# A nanobody against toxin CcdB, replacement by replacement

The surface this nanobody covers on toxin CcdB, from an unclassified Endozoicomonas, is made of loops, strands and a short stretch of helix, with hydrophobic side chains lying among polar and charged ones. Every structure and every effect on binding described here is predicted by computation, not measured.

Target sequence: MSQFDVCLNTADNADKYPYIVVLQSSLIQFDDQSVVAPLSRSNRYKKALQVCPQTVVDDEEWMLVIPQLAAIPNHFIGKKVASMQEQRSNIISAIDRLFTGIG

Starting nanobody: QVQLQESGGGLVQPGGSLRLSCAASGFTIRNYAMYWVRQAPEKGLEWVSTIEAKSGTTYYKDSVKGRFTVSRDNAKNTLYLQMNSLKPEDAAQYYCARLALDFDTGSYELYRGQGTQVTVSS

Numbering is sequential along each chain and follows no antibody scheme. Each variant is made from, and compared with, the best design so far, called the template.

## Ala33→Trp and Leu99→Met

The binder's Ala33, in CDR1, touches target Thr10, while Leu99, in CDR3, contacts target Ala11 and Phe76 and shares a backbone hydrogen bond with Asp12. What do tryptophan and methionine do here?

Together they are expected to enhance affinity, and this variant becomes the template. Trp33 adds contact with target Leu8, while Met99 keeps leucine's partners. The ring's wider reach may explain the gain, though neither replacement is tested alone here.

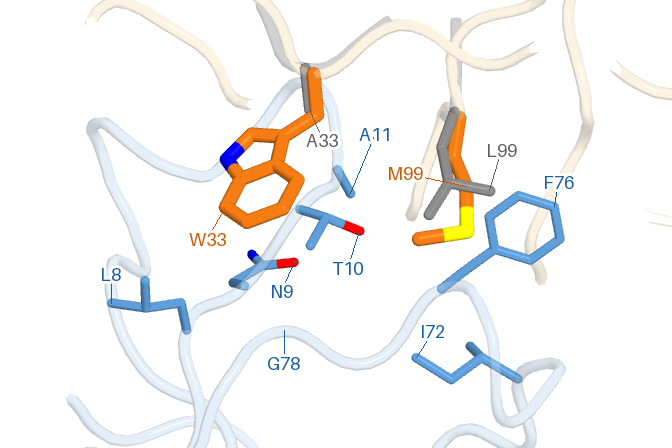
Ala33→Trp and Leu99→Met near target Leu8, Thr10, Ala11 and Phe76, with old side chains gray, new ones orange and target residues blue. Throughout, dashed lines are the polar contacts of just the one model drawn; some don't hold up in repeat predictions, and the text doesn't count them.

## Met99→Leu and Phe103→Leu

In CDR3, Met99 rests against target Ala11 and Phe76, and Phe103 sits among target Tyr17, Ile20, Pro38, Gln68 and Ala70. What if both become leucine?

Predicted binding is far weaker, with no reliable placement on the target. Since the starting design accommodates Leu99, suspicion falls on the loss of the Phe103 ring.

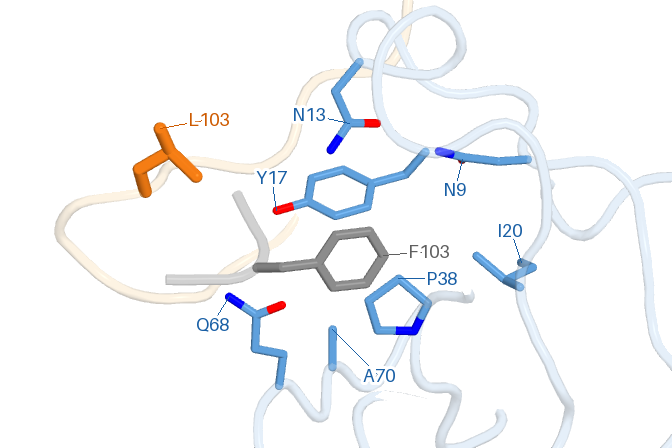
Phe103→Leu, laid onto the template's pose, near target Tyr17, Ile20, Pro38, Gln68 and Ala70.

## Trp33→Tyr

Trp33 of CDR1 covers target Leu8 and Thr10. How does tyrosine compare?

Computed binding is about the same, and the template keeps tryptophan. Tyr33 touches target Thr10 but not Leu8, suggesting that an aromatic ring can serve without that extra contact.

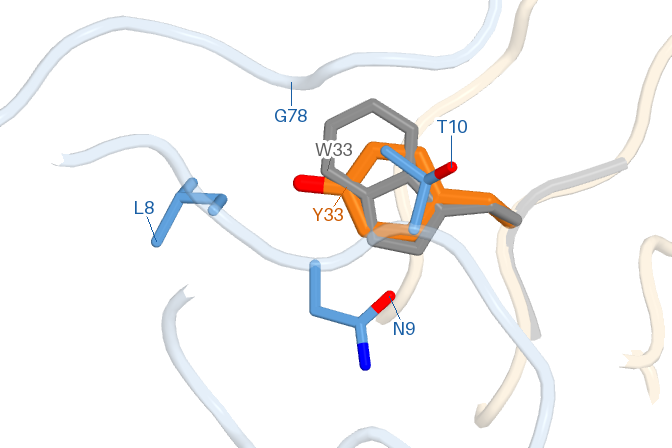
Trp33→Tyr beside target Leu8, Thr10 and Gly78.

## Arg30→Ser and Glu52→Arg

Arg30 in CDR1 has no lasting target partner, and Glu52 in CDR2 only grazes target Lys79. What follows from serine and arginine, respectively?

Computed binding goes down sharply, and no trustworthy complex emerges. Arg52 may repel the target's positively charged Lys79, but a contribution from Ser30 cannot be excluded.

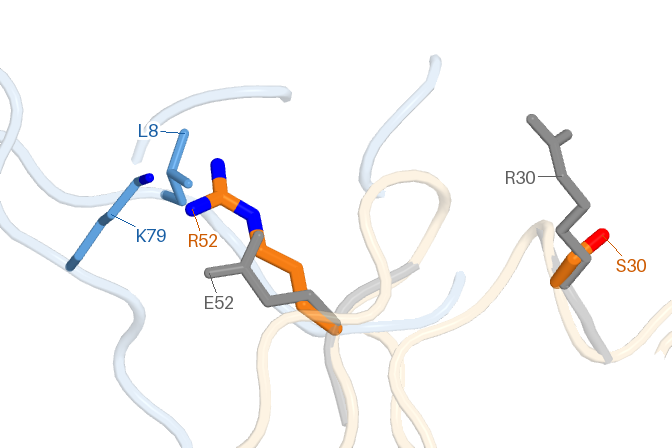
Arg30→Ser and Glu52→Arg, laid onto the template's pose, with target Leu8 and Lys79.

## Tyr59→Phe and Tyr108→Phe

Tyr59 in CDR2 brushes target Lys79, while Tyr108 in CDR3 hydrogen-bonds to target Gln33 and lies against Ile72 and Pro73. What happens when both lose their hydroxyls?

The pair is expected to hurt. Phe108 keeps its packing and adds target Phe76 but loses the hydrogen bond, and Phe59 makes no stable contact. Lost polar interactions at either position could be responsible.

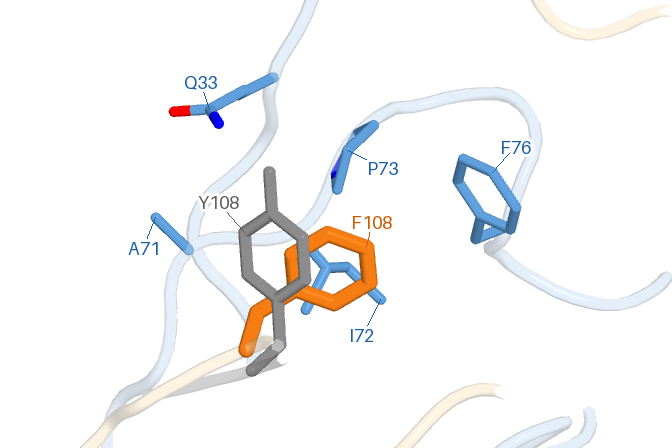
Tyr108→Phe with target Gln33, Ile72, Pro73 and Phe76.

## Trp33→Tyr and Tyr108→Leu

The binder's Trp33 meets target Leu8 and Thr10, and its Tyr108 meets target Gln33, Ile72 and Pro73. How does tyrosine at 33 fare with leucine at 108?

This variant is expected to reduce affinity greatly, and its bound position is uncertain. Tyr33 alone makes little difference, which points to Leu108, a side chain with neither ring nor hydroxyl.

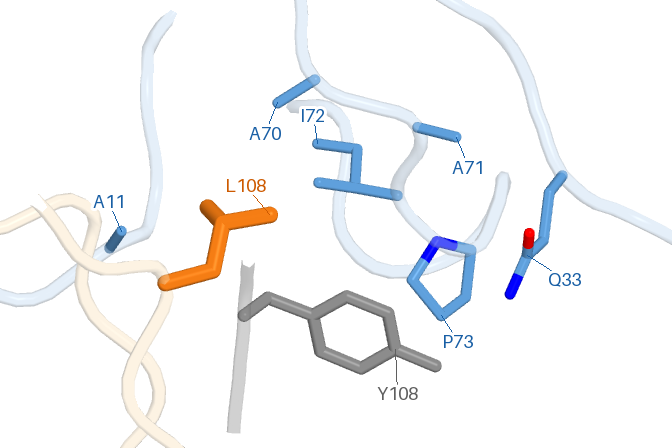
Tyr108→Leu, laid onto the template's pose, near target Gln33, Ile72 and Pro73.

## Tyr32→Glu

Tyr32 of CDR1 leans on target Asp12. What is the effect of glutamate there?

Predicted binding is much weaker, and the nanobody cannot be placed with confidence. The likely cause is that a ring gives way to a negative charge next to an acidic target residue.

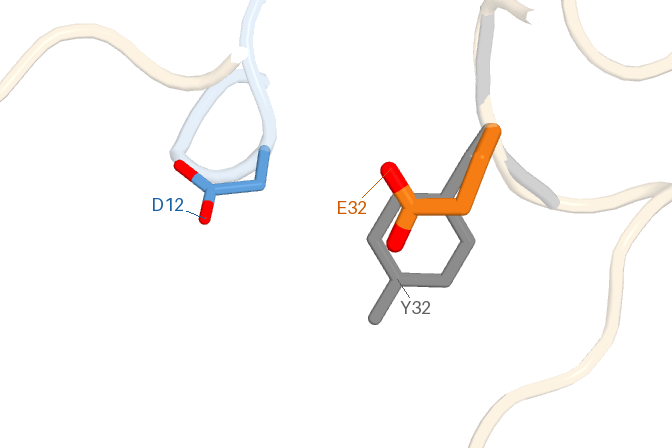
Tyr32→Glu, laid onto the template's pose, beside target Asp12.

## Leu101→Asn and Phe103→Met

In CDR3, Leu101 contacts target Ala11 and Ile72, with backbone hydrogen bonds to Asp12 and Asn13. Phe103 occupies the patch around target Tyr17 and Pro38. How do asparagine and methionine perform in their places?

They are expected to hurt badly, leaving no dependable model of the complex. Asparagine brings a polar amide to a hydrophobic spot, and methionine lacks a flat ring, so either could be the cause.

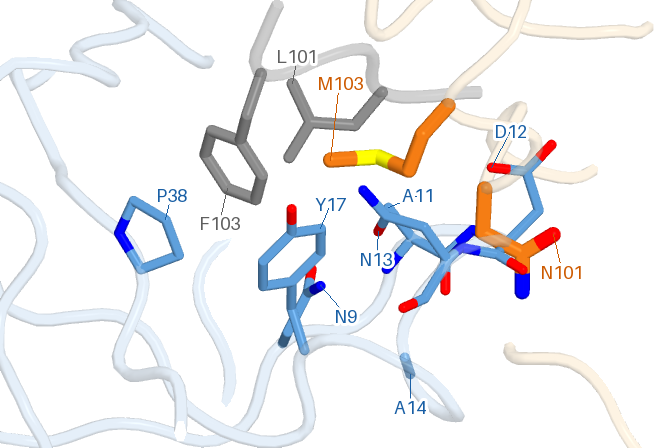
Leu101→Asn and Phe103→Met, laid onto the template's pose, near target Ala11, Asn13, Tyr17 and Pro38.

## Leu110→Phe

Leu110 of CDR3 touches Phe76 on the target's helix. What does an aromatic replacement bring?

Computed binding drops steeply, with no convincing bound arrangement. Two rings can pack well together, but there may be too little room here.

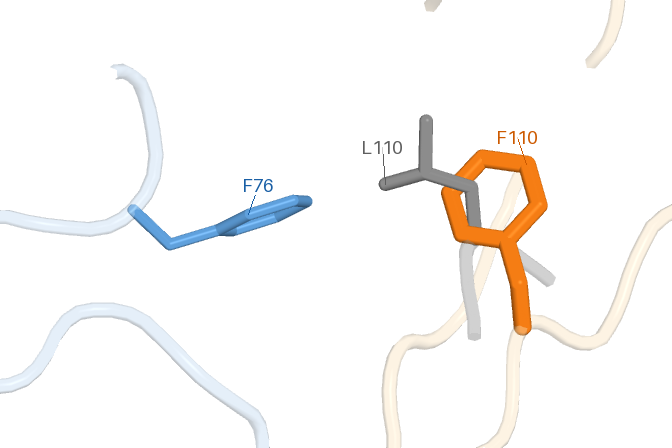
Leu110→Phe next to target Phe76.

## Met99→Tyr

The binder's Met99 lies against target Ala11 and Phe76, its backbone bonded to that of Asp12. What happens with tyrosine?

A large loss of affinity is predicted, and the new contacts cannot be trusted. A site that accepts leucine and methionine may be too tight for a rigid, polar-tipped ring.

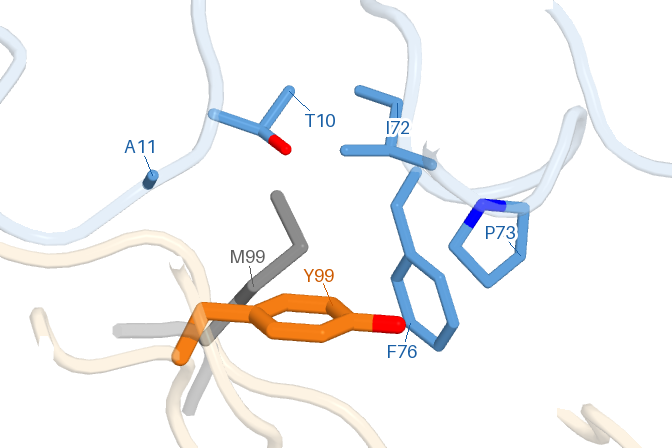
Met99→Tyr, laid onto the template's pose, near target Ala11, Ile72 and Phe76.

## Leu101→Ile

Leu101 of CDR3 touches target Ala11 and Ile72 and bonds through its backbone to Asp12 and Asn13. How does its isomer compare?

Predicted binding is stronger, making this the new template. Ile101 keeps these contacts except the bond to Asp12. Elsewhere, framework Val37 and Trp47 gain contact with target Phe76, and binder Met99 with target Thr10. Branching closer to the backbone may let the nanobody seat more snugly.

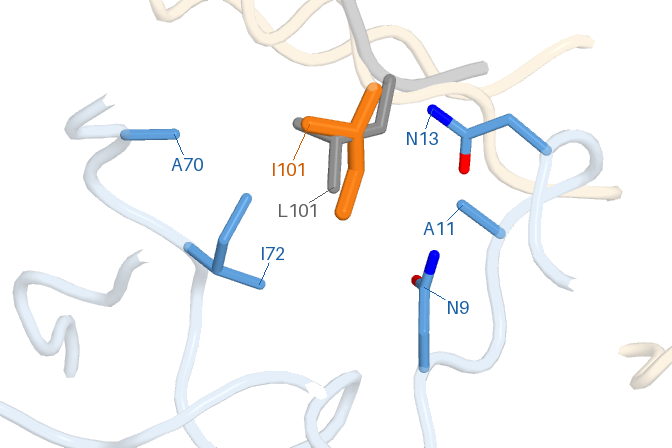
Leu101→Ile with target Ala11, Asn13 and Ile72.

## Thr105→Lys

Thr105 in CDR3 makes no persistent contact with CcdB. What does a positive charge do there?

Predicted binding is essentially unchanged, and threonine stays. Lys105 finds no steady partner either, probably because it faces solvent.

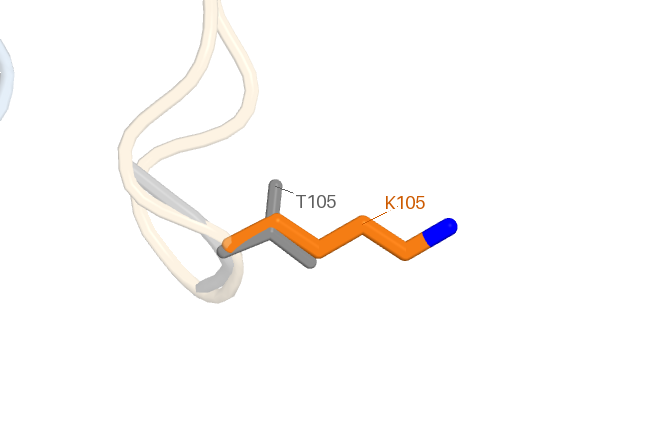
Thr105→Lys, with no target residue near enough to be drawn.

## Met99→Leu

The binder's Met99 now touches target Thr10, Ala11, Ile72 and Phe76, alongside its backbone bond to Asp12. What comes of restoring leucine on its own?

The replacement is expected to help and joins the template. Leu99 keeps only the Ala11 contact and the backbone bond, and framework Trp47 loses target Phe76. These contacts do not explain the gain.

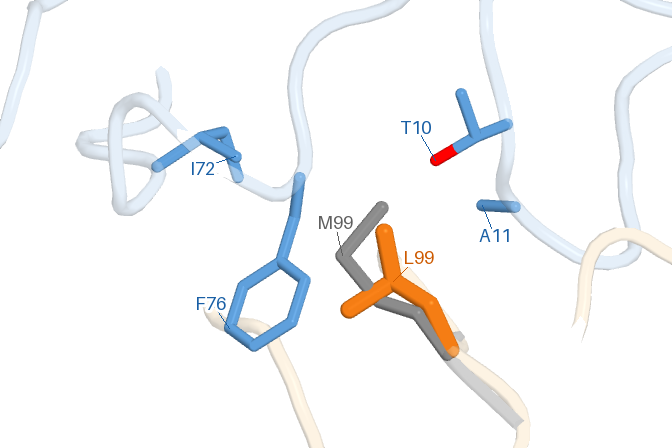
Met99→Leu among target Thr10, Ala11, Ile72 and Phe76.

## Trp33→Thr

In this template, Trp33 spans target Leu8, Thr10 and Gly78. What if it shrinks to threonine?

Computed binding goes down. Thr33 reaches only Thr10, and a salt bridge between binder Glu52 and target Lys79 disappears. Given that tyrosine matches tryptophan in an earlier template, the position seems to favor a broad aromatic face.

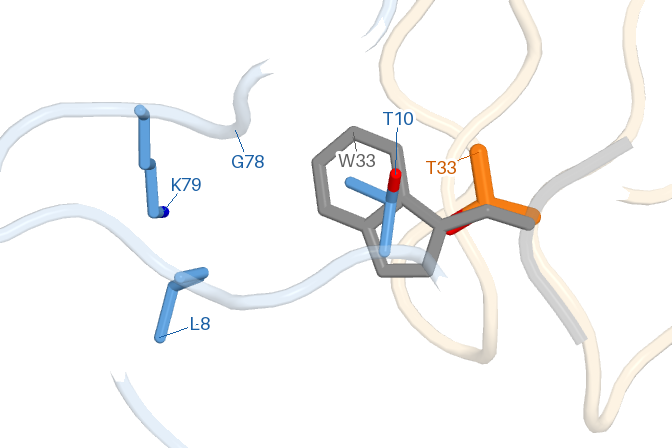
Trp33→Thr with target Leu8, Thr10, Gly78 and Lys79.

## Tyr35→Arg and Arg98→Lys

Tyr35 in CDR1 hydrogen-bonds to target Thr10 and touches Phe76, while Arg98 in CDR3 forms a salt bridge with target Asp12. How do arginine at 35 and lysine at 98 fare?

Together they are expected to reduce affinity. Arg35 still bonds to Thr10 and Lys98 still pairs with Asp12, but position 35 loses Phe76, which binder Leu99 now touches. The binder's Trp33 and Glu52 also lose target Gly78 and Lys79, respectively. The missing ring may matter, though the two replacements are not separated.

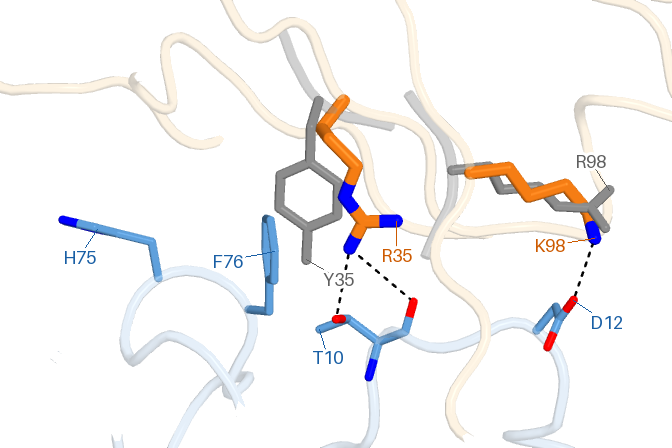
Tyr35→Arg and Arg98→Lys near target Thr10, Asp12 and Phe76.

## Ile101→Tyr

Ile101 of CDR3 nestles against target Ala11 and Ile72, with a backbone bond to Asn13. What does tyrosine do in its place?

Predicted binding is far weaker, with no reliable docked structure. Leucine and isoleucine both fit, so the longer ring probably crowds the site.

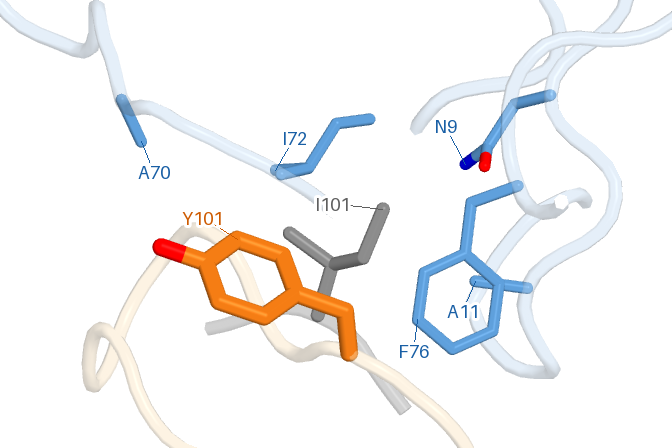
Ile101→Tyr, laid onto the template's pose, near target Ala11, Ala70 and Ile72.

## Tyr35→Met

The binder's Tyr35 offers a hydrogen bond to target Thr10 and a ring to Phe76. How does methionine compare?

It is expected to hurt. Met35 keeps Phe76, which binder Leu99 also picks up, but the bond to Thr10 is gone. The binder's Trp33, Glu52 and Phe103 lose target Gly78, Lys79 and Ile20, respectively. Arginine keeps the bonding and methionine the packing, so tyrosine's advantage may lie in providing both.

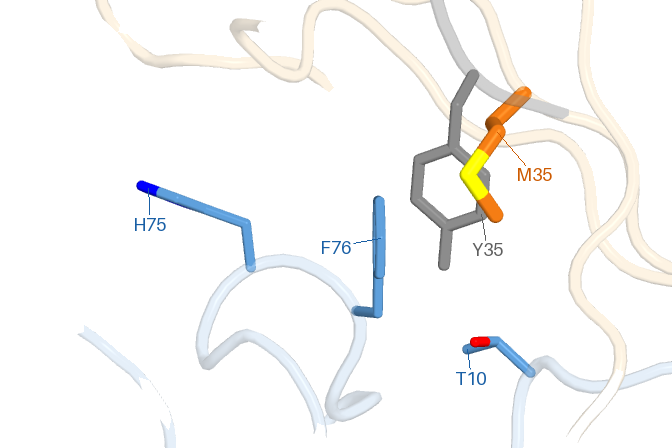
Tyr35→Met beside target Thr10, His75 and Phe76.

## The resulting design

The best design carries Ala33→Trp and Leu101→Ile, with position 99 back at leucine. Its predicted binding is far stronger than that of the start, and its interface is modelled with confidence.

Final nanobody: QVQLQESGGGLVQPGGSLRLSCAASGFTIRNYWMYWVRQAPEKGLEWVSTIEAKSGTTYYKDSVKGRFTVSRDNAKNTLYLQMNSLKPEDAAQYYCARLAIDFDTGSYELYRGQGTQVTVSS

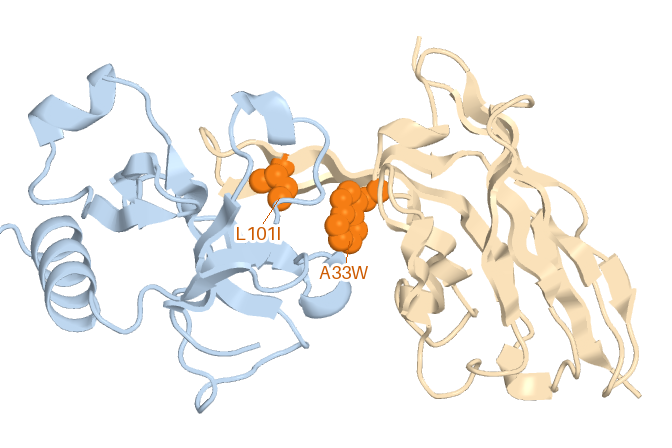
The whole final complex, with the target pale blue, the binder pale orange and the side chains that differ from the start as orange spheres.

## What CcdB wants from a binder

Along the target loop from Thr10 to Asn13, the predictions favor a mix of packing and polar contacts. The binder does best with an aromatic ring at 33 and a tyrosine at 35 that links target Thr10 and Phe76. Its Tyr32 and positively charged Arg98 suit target Asp12.

Around target Ala11, Ile72 and Phe76, the predictions favor medium aliphatic side chains on the binder: leucine at 99, isoleucine at 101 and leucine at 110. They also appear to favor rings at binder 103, by target Tyr17 and Pro38, and at 108, by target Ile72 and Pro73. That evidence comes from paired replacements, and the hydrogen bond from Tyr108 to target Gln33 is absent from the final model.

The predictions argue against aromatic bulk at binder positions 99, 101 and 110, a small side chain at 33, a negative charge beside target Asp12 and, less certainly, a positive charge facing target Lys79.